# Substitutions in an antibody Fv against an archaeal cupin domain-containing protein

The target is a cupin domain-containing protein from Archaea: MKIINMRDLKEVSSSGERGQVIIIDCINEKDIVLGVREIGPNSMAPKRPHHHPLRQAMFVIEGTGFVTNGIERYRFKPGDFIVIDTNEEHYFESEGERVKMIEVRFP

The starting Fv, numbered sequentially along each chain, is: VH: QVQLQQSGAELARPGASVKLSCKATGYTFTSDWMQWVKQRPGQGMEWIGAINPDNGFARYTQKFKGKATLTADKSSSTAFMQLRSLASEDSAVYYCARYKFIGEKSTLDYWGQGTTLTVSS VL: QAVVTQESALTTSPGETVTLTCRSSTGAVTDLHQPNWVQEKPDHLFTGLIGGTSIRIPGVPARFSGSLIGDKAALTITGAQTEDEAIYFCALVINGNLVFGGGTKLTVL

Folding the sequences together gives this model.
């Protein structure tokens, strides 16, 4: 049994054309990912490539924004779960505030 | 103001490839998705796929996976569709259309004039 | 393999109100389907009219309106004009795909 504070975990910055994404992983293994994602204001988090199909769930802690696949666009707010099926293509977009989410990837 | 100018008519033989273009003016090219649509006489319209010009990411309907390839060039504000392994059923008019999100809602607001492709044996 | 169905043809007269409908084989049409209406005039001139069920695209005349009526999306032309003679397509988002109806040929006599 372990208790790990996210402040003690490595932060990885990923920059795109529309702002910065901060990635903080507690677990990053072949079949499971658990971490925190932070998207700056007025920003877009592009799809991250991966070679193994995993299901994905997000839980929104802070901020509002949208998730889109280029045909559909759904607003999210704090307290929302965003459930994404295996290989379902998507992007996250933030509005005027920072967005913070928990990400879980699993079989 | 917003204009989508498509490339001219194409005549091709079966088995060939063609690359169609759609030049955007009057708005920020990278701010909105671009859709591609096929129209055959008497058969209505078929969605081919979408491209995000900001990062080049493309999605395709199942029927057009392997047939169509969507790309975008930010420096020229131009979207492209390549069609490979042409057959007679690929003869159609092809459109690009801007797909703008307003909140959760979407609009197909501006359309190109279409490019006629004829595949003759 | 969703099918989007529209009236094949409708006839109206100048000044009349006409309503075109758009239904889905998968069930009732809702705002989540993002109903879009597009006008085709001769020589492949396509113009967006309505998106997101009821949002009129800038520059589109006020006589065009979009709504949901029962289980269908609807395009209403209030006070049709002779220039409205055209083919009207609806498009719906169904299971992450953009699906077009067969189009309604509107004749204004």
């Amino acid at each position: 049994m372990k208790i790990i504070n996210m402040r003690d975990l490595k932060e990885v910055s990923s920059s795109g054309e529309r702002g910065q994404v901060i990635i903080i992983d507690c677990i990053n293994e072949k079949d499971i990912v658990l971490g925190v994602r932070e998207i700056g204001p007025n920003s877009m988090a592009p799809k991250r490539p991966h070679h193994h199909p995993l299901r994905q769930a997000m839980f929104v802690i802070e901020g509002t924004g949208f998730v889109t696949n280029g045909i559909e666009r759904y607003r999210f707010k704090p307290g929302d779960f965003i459930v994404i099926d295996t290989n379902e293509e998507h992007y996250f977009e933030s509005e005027g505030e920072r967005v913070k989410m928990i990400e879980v990837r699993f079989p | 103001q917003v204009q989508l100018q498509q490339s001219g008519a194409e005549l091709a033989r079966p088995g060939a490839s063609v690359k169609l273009s759609c030049k955007a003016t009057g708005y920020t090219f990278t701010s909105d998705w671009m859709q591609w649509v096929k129209q055959r006489p008497g058969q209505g319209m078929e969605w081919i796929g979408a491209i995000n010009p900001d990062n080049g990411f493309a999605r395709y309907t199942q029927k057009f996976k392997g047939k169509a390839t969507l790309t975008a060039d930010k420096s020229s504000s131009t979207a492209f569709m390549q069609l490979r392994s042409l057959a007679s059923e690929d003869s159609a008019v092809y459109y690009c259309a801007r797909y703008k999100f307003i909140g959760e809602k979407s609009t197909l607001d501006y359309w190109g004039q279409g490019t006629t492709l004829t595949v003759s044996s | 393999q969703a099918v989007v169905t529209q009236e094949s043809a409708l006839t109206t007269s100048p000044g009349e109100t006409v309503t075109l409908t758009c239904r889905s084989s998968t069930g009732a049409v809702t705002d989540l389907h993002q109903p879009n209406w597009v006008q085709e005039k001769p020589d492949h001139l396509f113009t967006g009219l309505i998106g997101g069920t009821s949002i009129r695209i800038p520059g589109v005349p006020a006589r065009f309106s979009g709504s949901l009526i029962g289980d269908k999306a609807a395009l209403t032309i209030t006070g049709a004009q002779t220039e409205d003679e055209a083919i009207y397509f609806c498009a719906l988002v169904i299971n992450g795909n953009l699906v077009f109806g067969g189009g309604t040929k509107l004749t204004v006599l």

Every structure here is a model, and every effect on binding is computed rather than measured.

## Heavy-chain N52M, G56F and A58D

Are heavy-chain N52M, G56F and A58D, all in CDR-H2, a good idea for binding? They are: predicted affinity rises. M52 only grazes target Y91, F56 finds no lasting partner, and D58, like the alanine, skims target E89. Their neighbours do gain, as heavy-chain D54 and N55 reach target M44 and F57 reaches target H90. The loop may sit better, though no single substitution can take the credit. This becomes the parent, the design that further substitutions build on and are compared with.

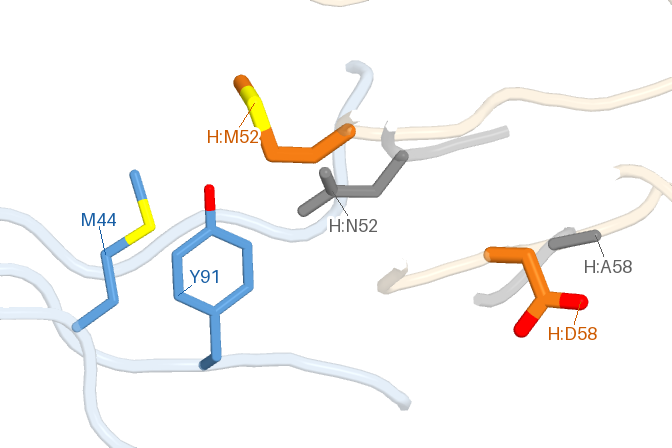
Heavy-chain N52M and A58D near target M44 and Y91, with old side chains gray, new ones orange and target residues blue. Only one of the repeated predictions is pictured each time, with dashes for its possible hydrogen bonds; only those that persist from model to model count as bonds in the text.

## Heavy-chain D58G and Y99Q

Which binds more strongly, the parent or a design with heavy-chain D58G and Y99Q? The parent, by prediction. Y99 in CDR-H3 lies against target G70 and I71 and hydrogen-bonds to the I71 backbone. Glutamine still touches I71 but bonds to the G70 backbone instead, while G58 gains a backbone hydrogen bond to target Y91. Losing the ring may outweigh that gain, but the two effects cannot be separated.

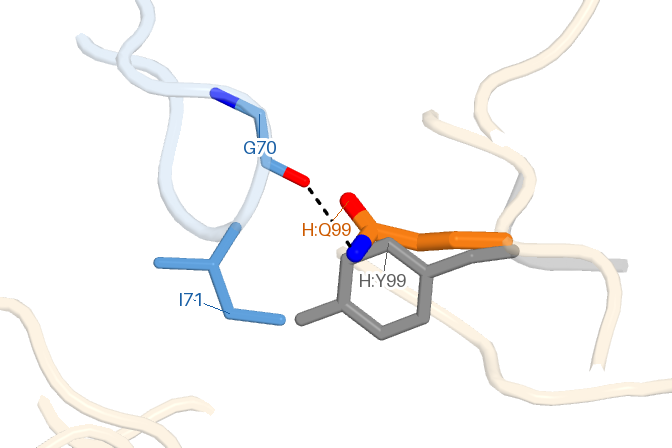
Heavy-chain Y99Q beside target G70 and I71.

## Heavy-chain W33V

What's the verdict on heavy-chain W33V? Neutral: modelled binding is about unchanged. The CDR-H1 tryptophan covers target N69, G70 and Y91, whereas valine merely brushes the last two. Heavy-chain F56 now settles against target M44, P46 and Y91, perhaps compensating. The parent keeps W33.

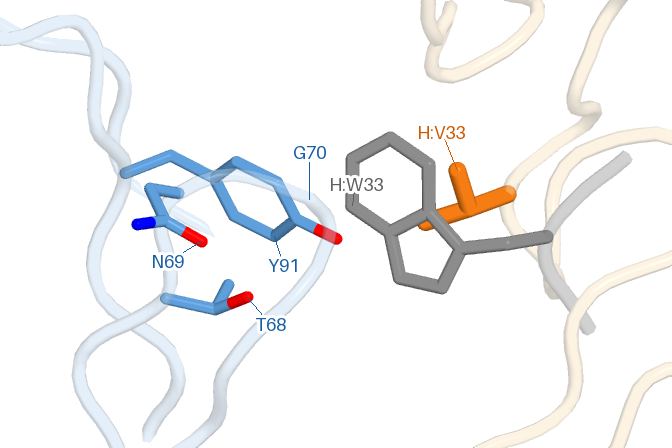
Heavy-chain W33V near target N69, G70 and Y91.

## Heavy-chain F57D

Is heavy-chain F57D a good move or a bad one? A bad one; predicted binding drops. The CDR-H2 phenylalanine rests against target N69, E89, H90 and Y91. Aspartate gains a salt bridge to target K47 and a hydrogen bond to Y91, but brings its negative charge close to E89. A broad, uncharged ring seems to suit this patch better, and F57 stays.

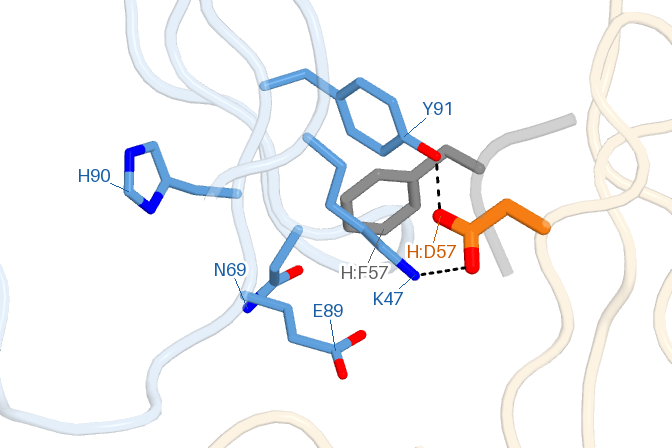
Heavy-chain F57D among target K47, N69, E89, H90 and Y91.

## Heavy-chain D58N and R59Q

How does a design with heavy-chain D58N and R59Q rank against the parent? It is predicted to be weaker. Glutamine keeps the arginine's hydrogen bond to the target N69 backbone but not its packing against N69 and E89, and N58 has no steady partner. A long, positive side chain plausibly fits better beside acidic E89, although both CDR-H2 charges vanish together here.

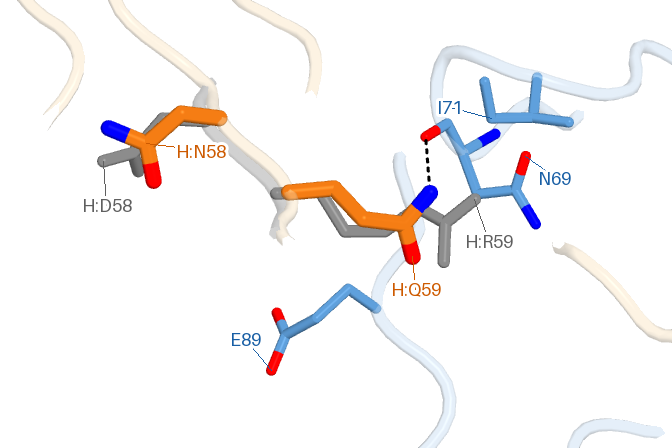
Heavy-chain R59Q and D58N near target N69 and E89.

## Light-chain G96Y

What should we make of light-chain G96Y? It is unfavourable, with weaker computed binding. The CDR-L3 glycine sits at the fringe of target N69, I71 and E72. Tyrosine reaches target E88, but heavy-chain R59 loses its packing against N69 and E89, so the new ring may disturb a useful neighbour.

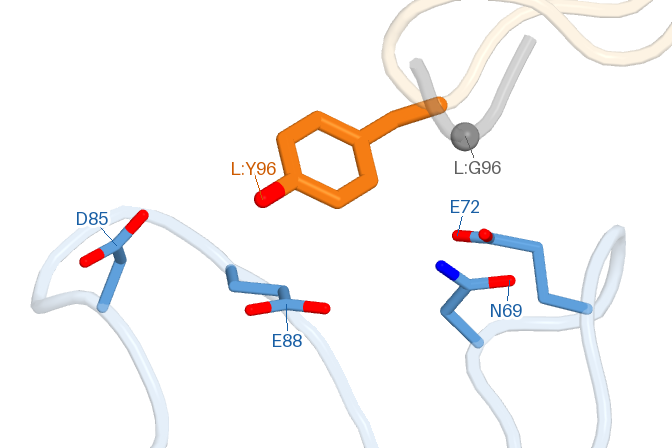
Light-chain G96Y near target N69, E72 and E88.

## Heavy-chain E104D

Does heavy-chain E104D help or hurt? It hurts, lowering predicted affinity. The CDR-H3 glutamate lies along target R73, Y74 and R75 and hydrogen-bonds to the R75 backbone. Aspartate carries the same charge but only skims target F66 and R73. Being one carbon shorter, it probably cannot reach.

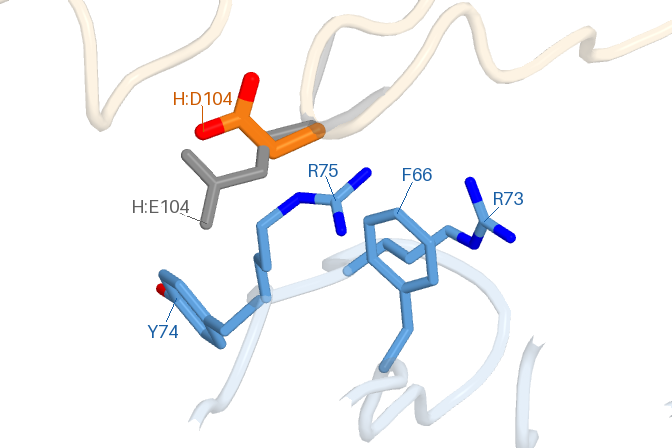
Heavy-chain E104D beside target F66, R73, Y74 and R75.

## Heavy-chain G103M

Between the parent and heavy-chain G103M, which holds the target better? The parent is predicted to, by a wide margin. G103 in CDR-H3 makes a backbone hydrogen bond to target R73, while the methionine design cannot be placed on the target reliably. This close approach may require glycine's small size or its flexibility.

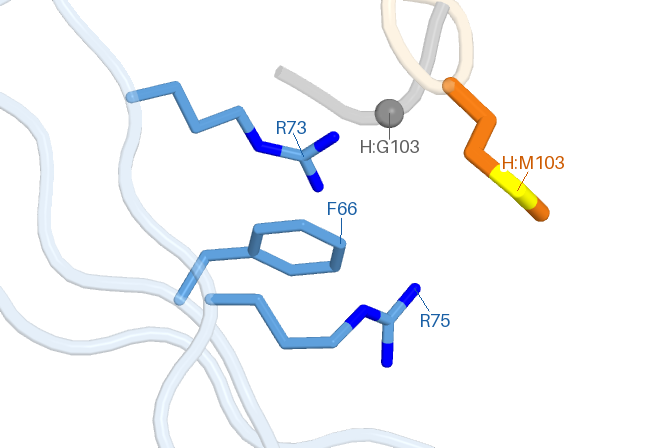
Heavy-chain G103M, laid onto the parent's pose, near target F66, R73 and R75.

## Light-chain L98P

What's the verdict on light-chain L98P? Unfavourable: modelled binding weakens. Both residues touch target I71 from CDR-L3, but heavy-chain Q35 loses its hydrogen bond to the target G70 backbone, and heavy-chain Y99 loses contact with G70. Proline may distort this shared site, and gains elsewhere do not compensate.

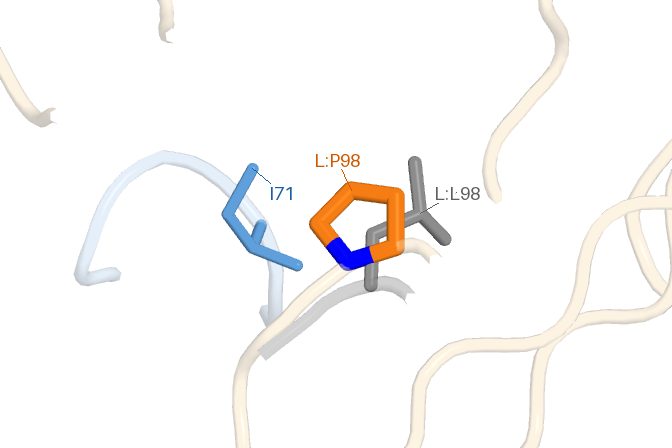
Light-chain L98P beside target I71.

## Heavy-chain W33V and T107Q

Is pairing heavy-chain W33V with T107Q a good idea? Yes, predicted affinity rises. Valine again has little contact with target G70 and Y91, and neither CDR-H3 residue at 107 steadily touches the target. Heavy-chain D54 loses its salt bridge to target R18, which now meets heavy-chain M52 and the T30 backbone. Since W33V alone is neutral, T107Q or the combination seems responsible, presumably indirectly. This design becomes the parent.

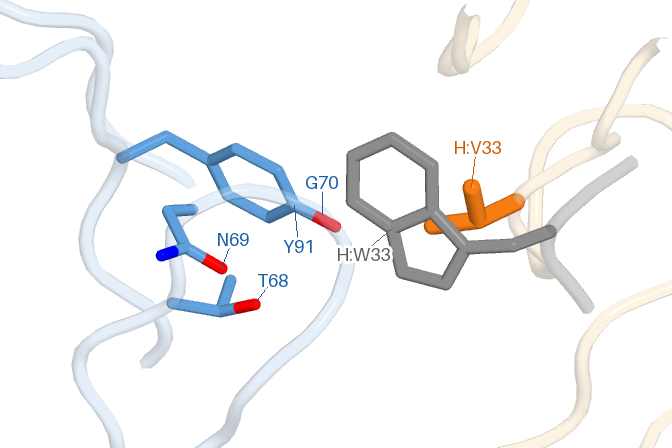
Heavy-chain W33V near target N69, G70 and Y91.

## Light-chain V93F

Which is stronger, light-chain V93F or its parent? The parent, by far, in the prediction. Both side chains meet target I71 and E72 from CDR-L3, yet heavy-chain M52, P53 and F56 lose their hold on target R18. The bulky ring may shift the whole Fv; the local contacts alone do not explain so large a loss.

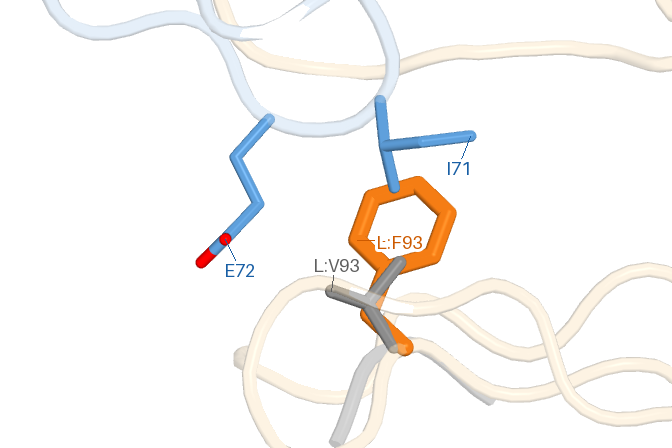
Light-chain V93F beside target I71 and E72.

## Heavy-chain V33W, M52K and F56G

How do heavy-chain V33W, M52K and F56G fare together? Unfavourably, with weaker predicted binding. Tryptophan recovers contact with target G70 and Y91. But lysine only brushes target M44 and Y91, where methionine sits snugly, and glycine abandons the phenylalanine's spread over target R18, M44, A45, P46 and Y91. Lost CDR-H2 packing is a likely cause, though no substitution is isolated.

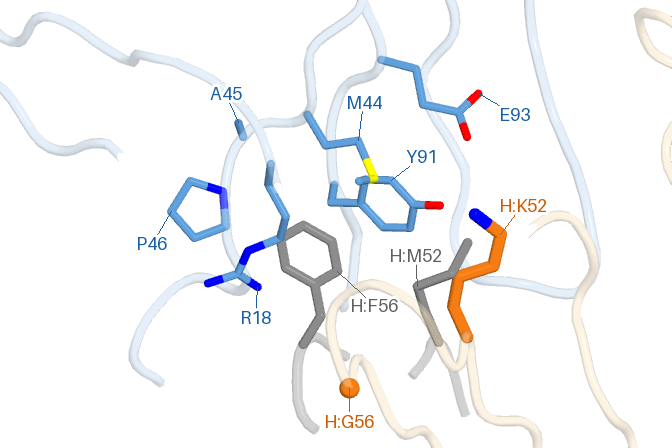
Heavy-chain F56G and M52K near target R18, M44, P46 and Y91.

## Heavy-chain T30Y, M52K and F101E

Are heavy-chain T30Y, M52K and F101E good or bad for binding? Bad; predicted binding falls sharply, and no dependable complex emerges. In the parent, the T30 backbone bonds to target R18, M52 touches target R18, M44 and Y91, and F101 in CDR-H3 spans target G70 through R73. Replacing that ring with an acid near target E72 could be costly, but any of the three may contribute.

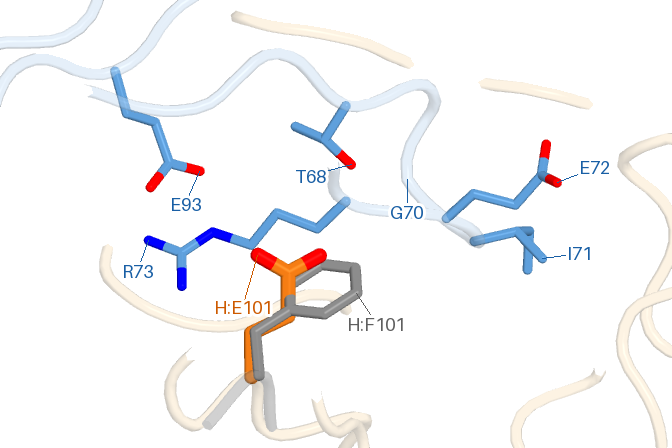
Heavy-chain F101E, laid onto the parent's pose, near target G70, I71, E72 and R73.

## Heavy-chain D54Y

Where does heavy-chain D54Y rank against the parent? Above it: the variant is predicted to bind more strongly. Aspartate by now only grazes target R18. Tyrosine hydrogen-bonds to target S43 and lies against S43 and M44, so both its polar group and its ring appear useful. Some R18 contacts go, but heavy-chain N55 bonds to the target A45 backbone and heavy-chain D58 forms a salt bridge with target K47. This is the new parent.

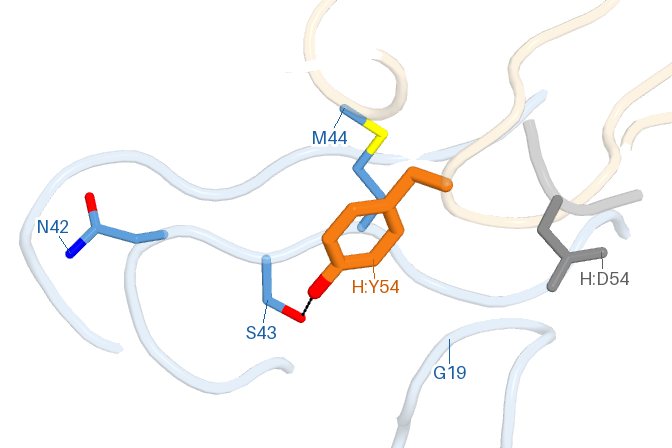
Heavy-chain D54Y near target S43 and M44, with the old binder laid onto the new pose.

## Heavy-chain M52K and Y54G

What's the verdict on heavy-chain M52K with Y54G? Strongly unfavourable for modelled binding. Lysine keeps contact with target M44 and Y91 and adds a hydrogen bond to Y91. Glycine, however, gives up target S43 and M44, and heavy-chain N55 loses its bond to target A45. The missing tyrosine probably matters, though lysine may share the blame.

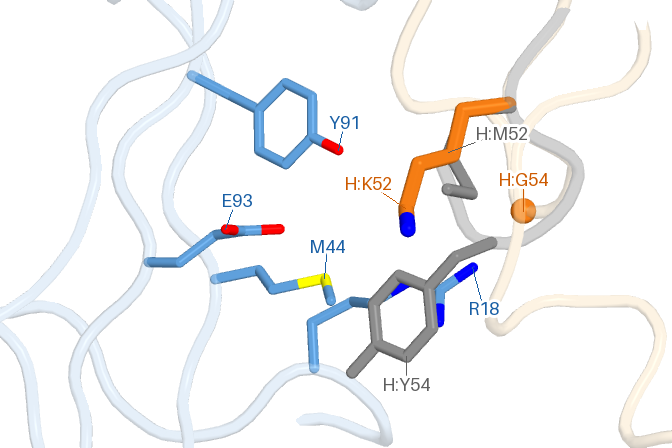
Heavy-chain Y54G and M52K near target R18, M44 and Y91, with the old binder laid onto the new pose.

## Heavy-chain M52D, Y54D and D58A

Do heavy-chain M52D, Y54D and D58A help or hurt? They hurt, and predicted affinity drops steeply. D52 hydrogen-bonds to target Y91 but leaves M44 and approaches the like-charged target E93. D54 touches target M44 without bonding to S43, and A58 forfeits the salt bridge and backbone hydrogen bond to target K47. Repulsion and lost bonds plausibly add up.

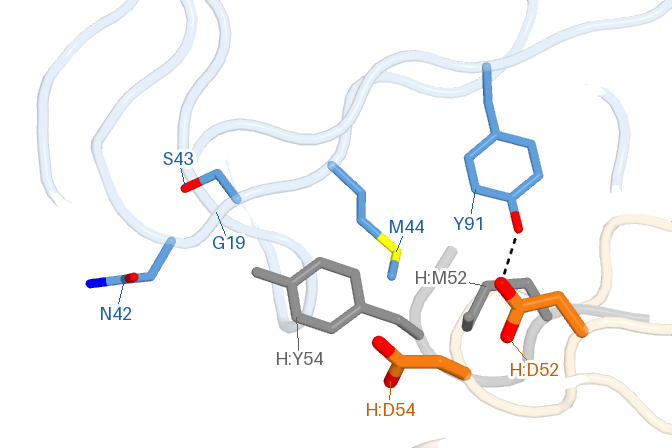
Heavy-chain Y54D and M52D near target S43, M44 and Y91.

## Heavy-chain F56V and D58L

Which binds better, the parent or a design with heavy-chain F56V and D58L? The parent is expected to. Valine fails to reach target E17 and R18 as phenylalanine does, and leucine cannot pair with the charge of target K47. Heavy-chain Y54 also swings from target S43 toward E17 and R18. Either substitution could account for the loss.

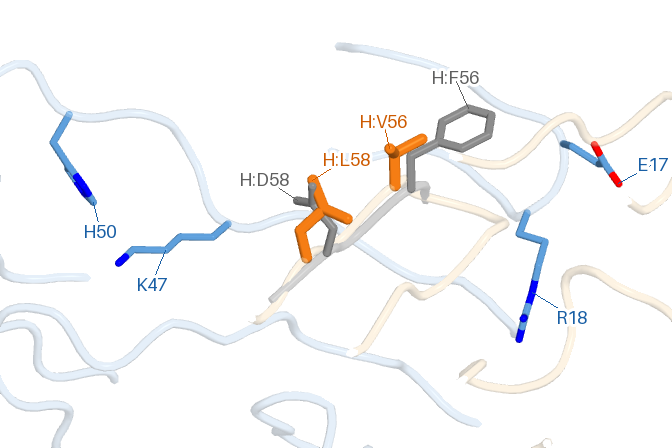
Heavy-chain D58L and F56V near target E17, R18 and K47.

## Light-chain V93I

And what about light-chain V93I? It is neutral, with predicted binding holding steady. Isoleucine meets target I71 and E72 just as valine does, though heavy-chain F101 slips off target G70. The site seems to tolerate one more carbon but not a phenyl ring. The parent keeps V93.

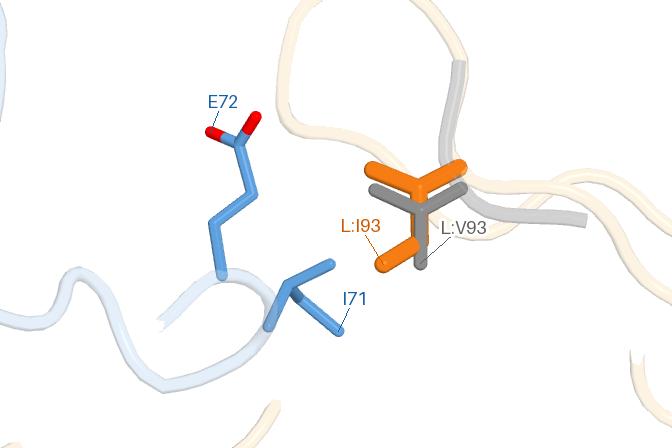
Light-chain V93I beside target I71 and E72.

## What this target wants

The best design carries heavy-chain W33V, N52M, D54Y, G56F, A58D and T107Q. It is predicted to bind far better than the start, with a confidently modelled interface.

Its sequence is: VH: QVQLQQSGAELARPGASVKLSCKATGYTFTSDVMQWVKQRPGQGMEWIGAIMPYNFFDRYTQKFKGKATLTADKSSSTAFMQLRSLASEDSAVYYCARYKFIGEKSQLDYWGQGTTLTVSS VL: QAVVTQESALTTSPGETVTLTCRSSTGAVTDLHQPNWVQEKPDHLFTGLIGGTSIRIPGVPARFSGSLIGDKAALTITGAQTEDEAIYFCALVINGNLVFGGGTKLTVL

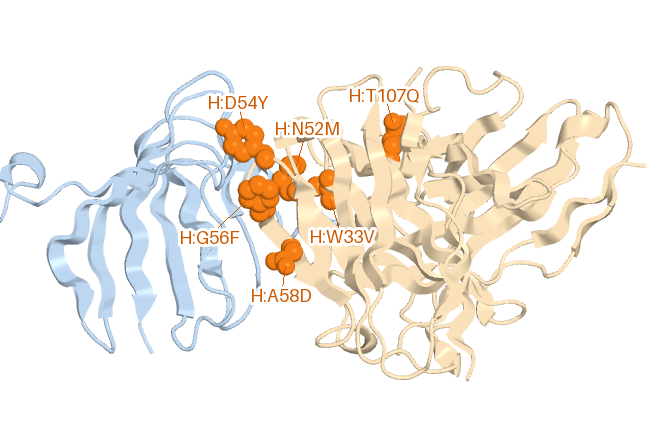
The final complex, with the target pale blue, the binder pale orange and side chains that differ from the start as orange spheres.

Along target G70 through R75, the predictions favor backbone hydrogen bonds and close packing. Keep heavy-chain Q35 for its bond to G70, aromatic W47, Y99 and F101 around I71, glycine at 103, and the full reach of glutamate at 104. The light chain does best with valine or isoleucine at 93, glycine at 96 and leucine at 98.

In heavy-chain CDR-H2, they favor tyrosine at 54 for target S43 and M44, and phenylalanine at 57 against target E89 through Y91. Support is less direct for methionine at 52, phenylalanine at 56, aspartate at 58 facing target K47, and arginine at 59 beside target E89, since these change only in combination. Heavy-chain 33 need not be large.

The predictions argue against bulk at heavy-chain 103 or light-chain 93 and 96, proline at light-chain 98, and acids near target E89 or E93. Every design with a charge at heavy-chain 52 also fares worse. Here, a new salt bridge or hydrogen bond seldom seems to repay the loss of a well-seated ring.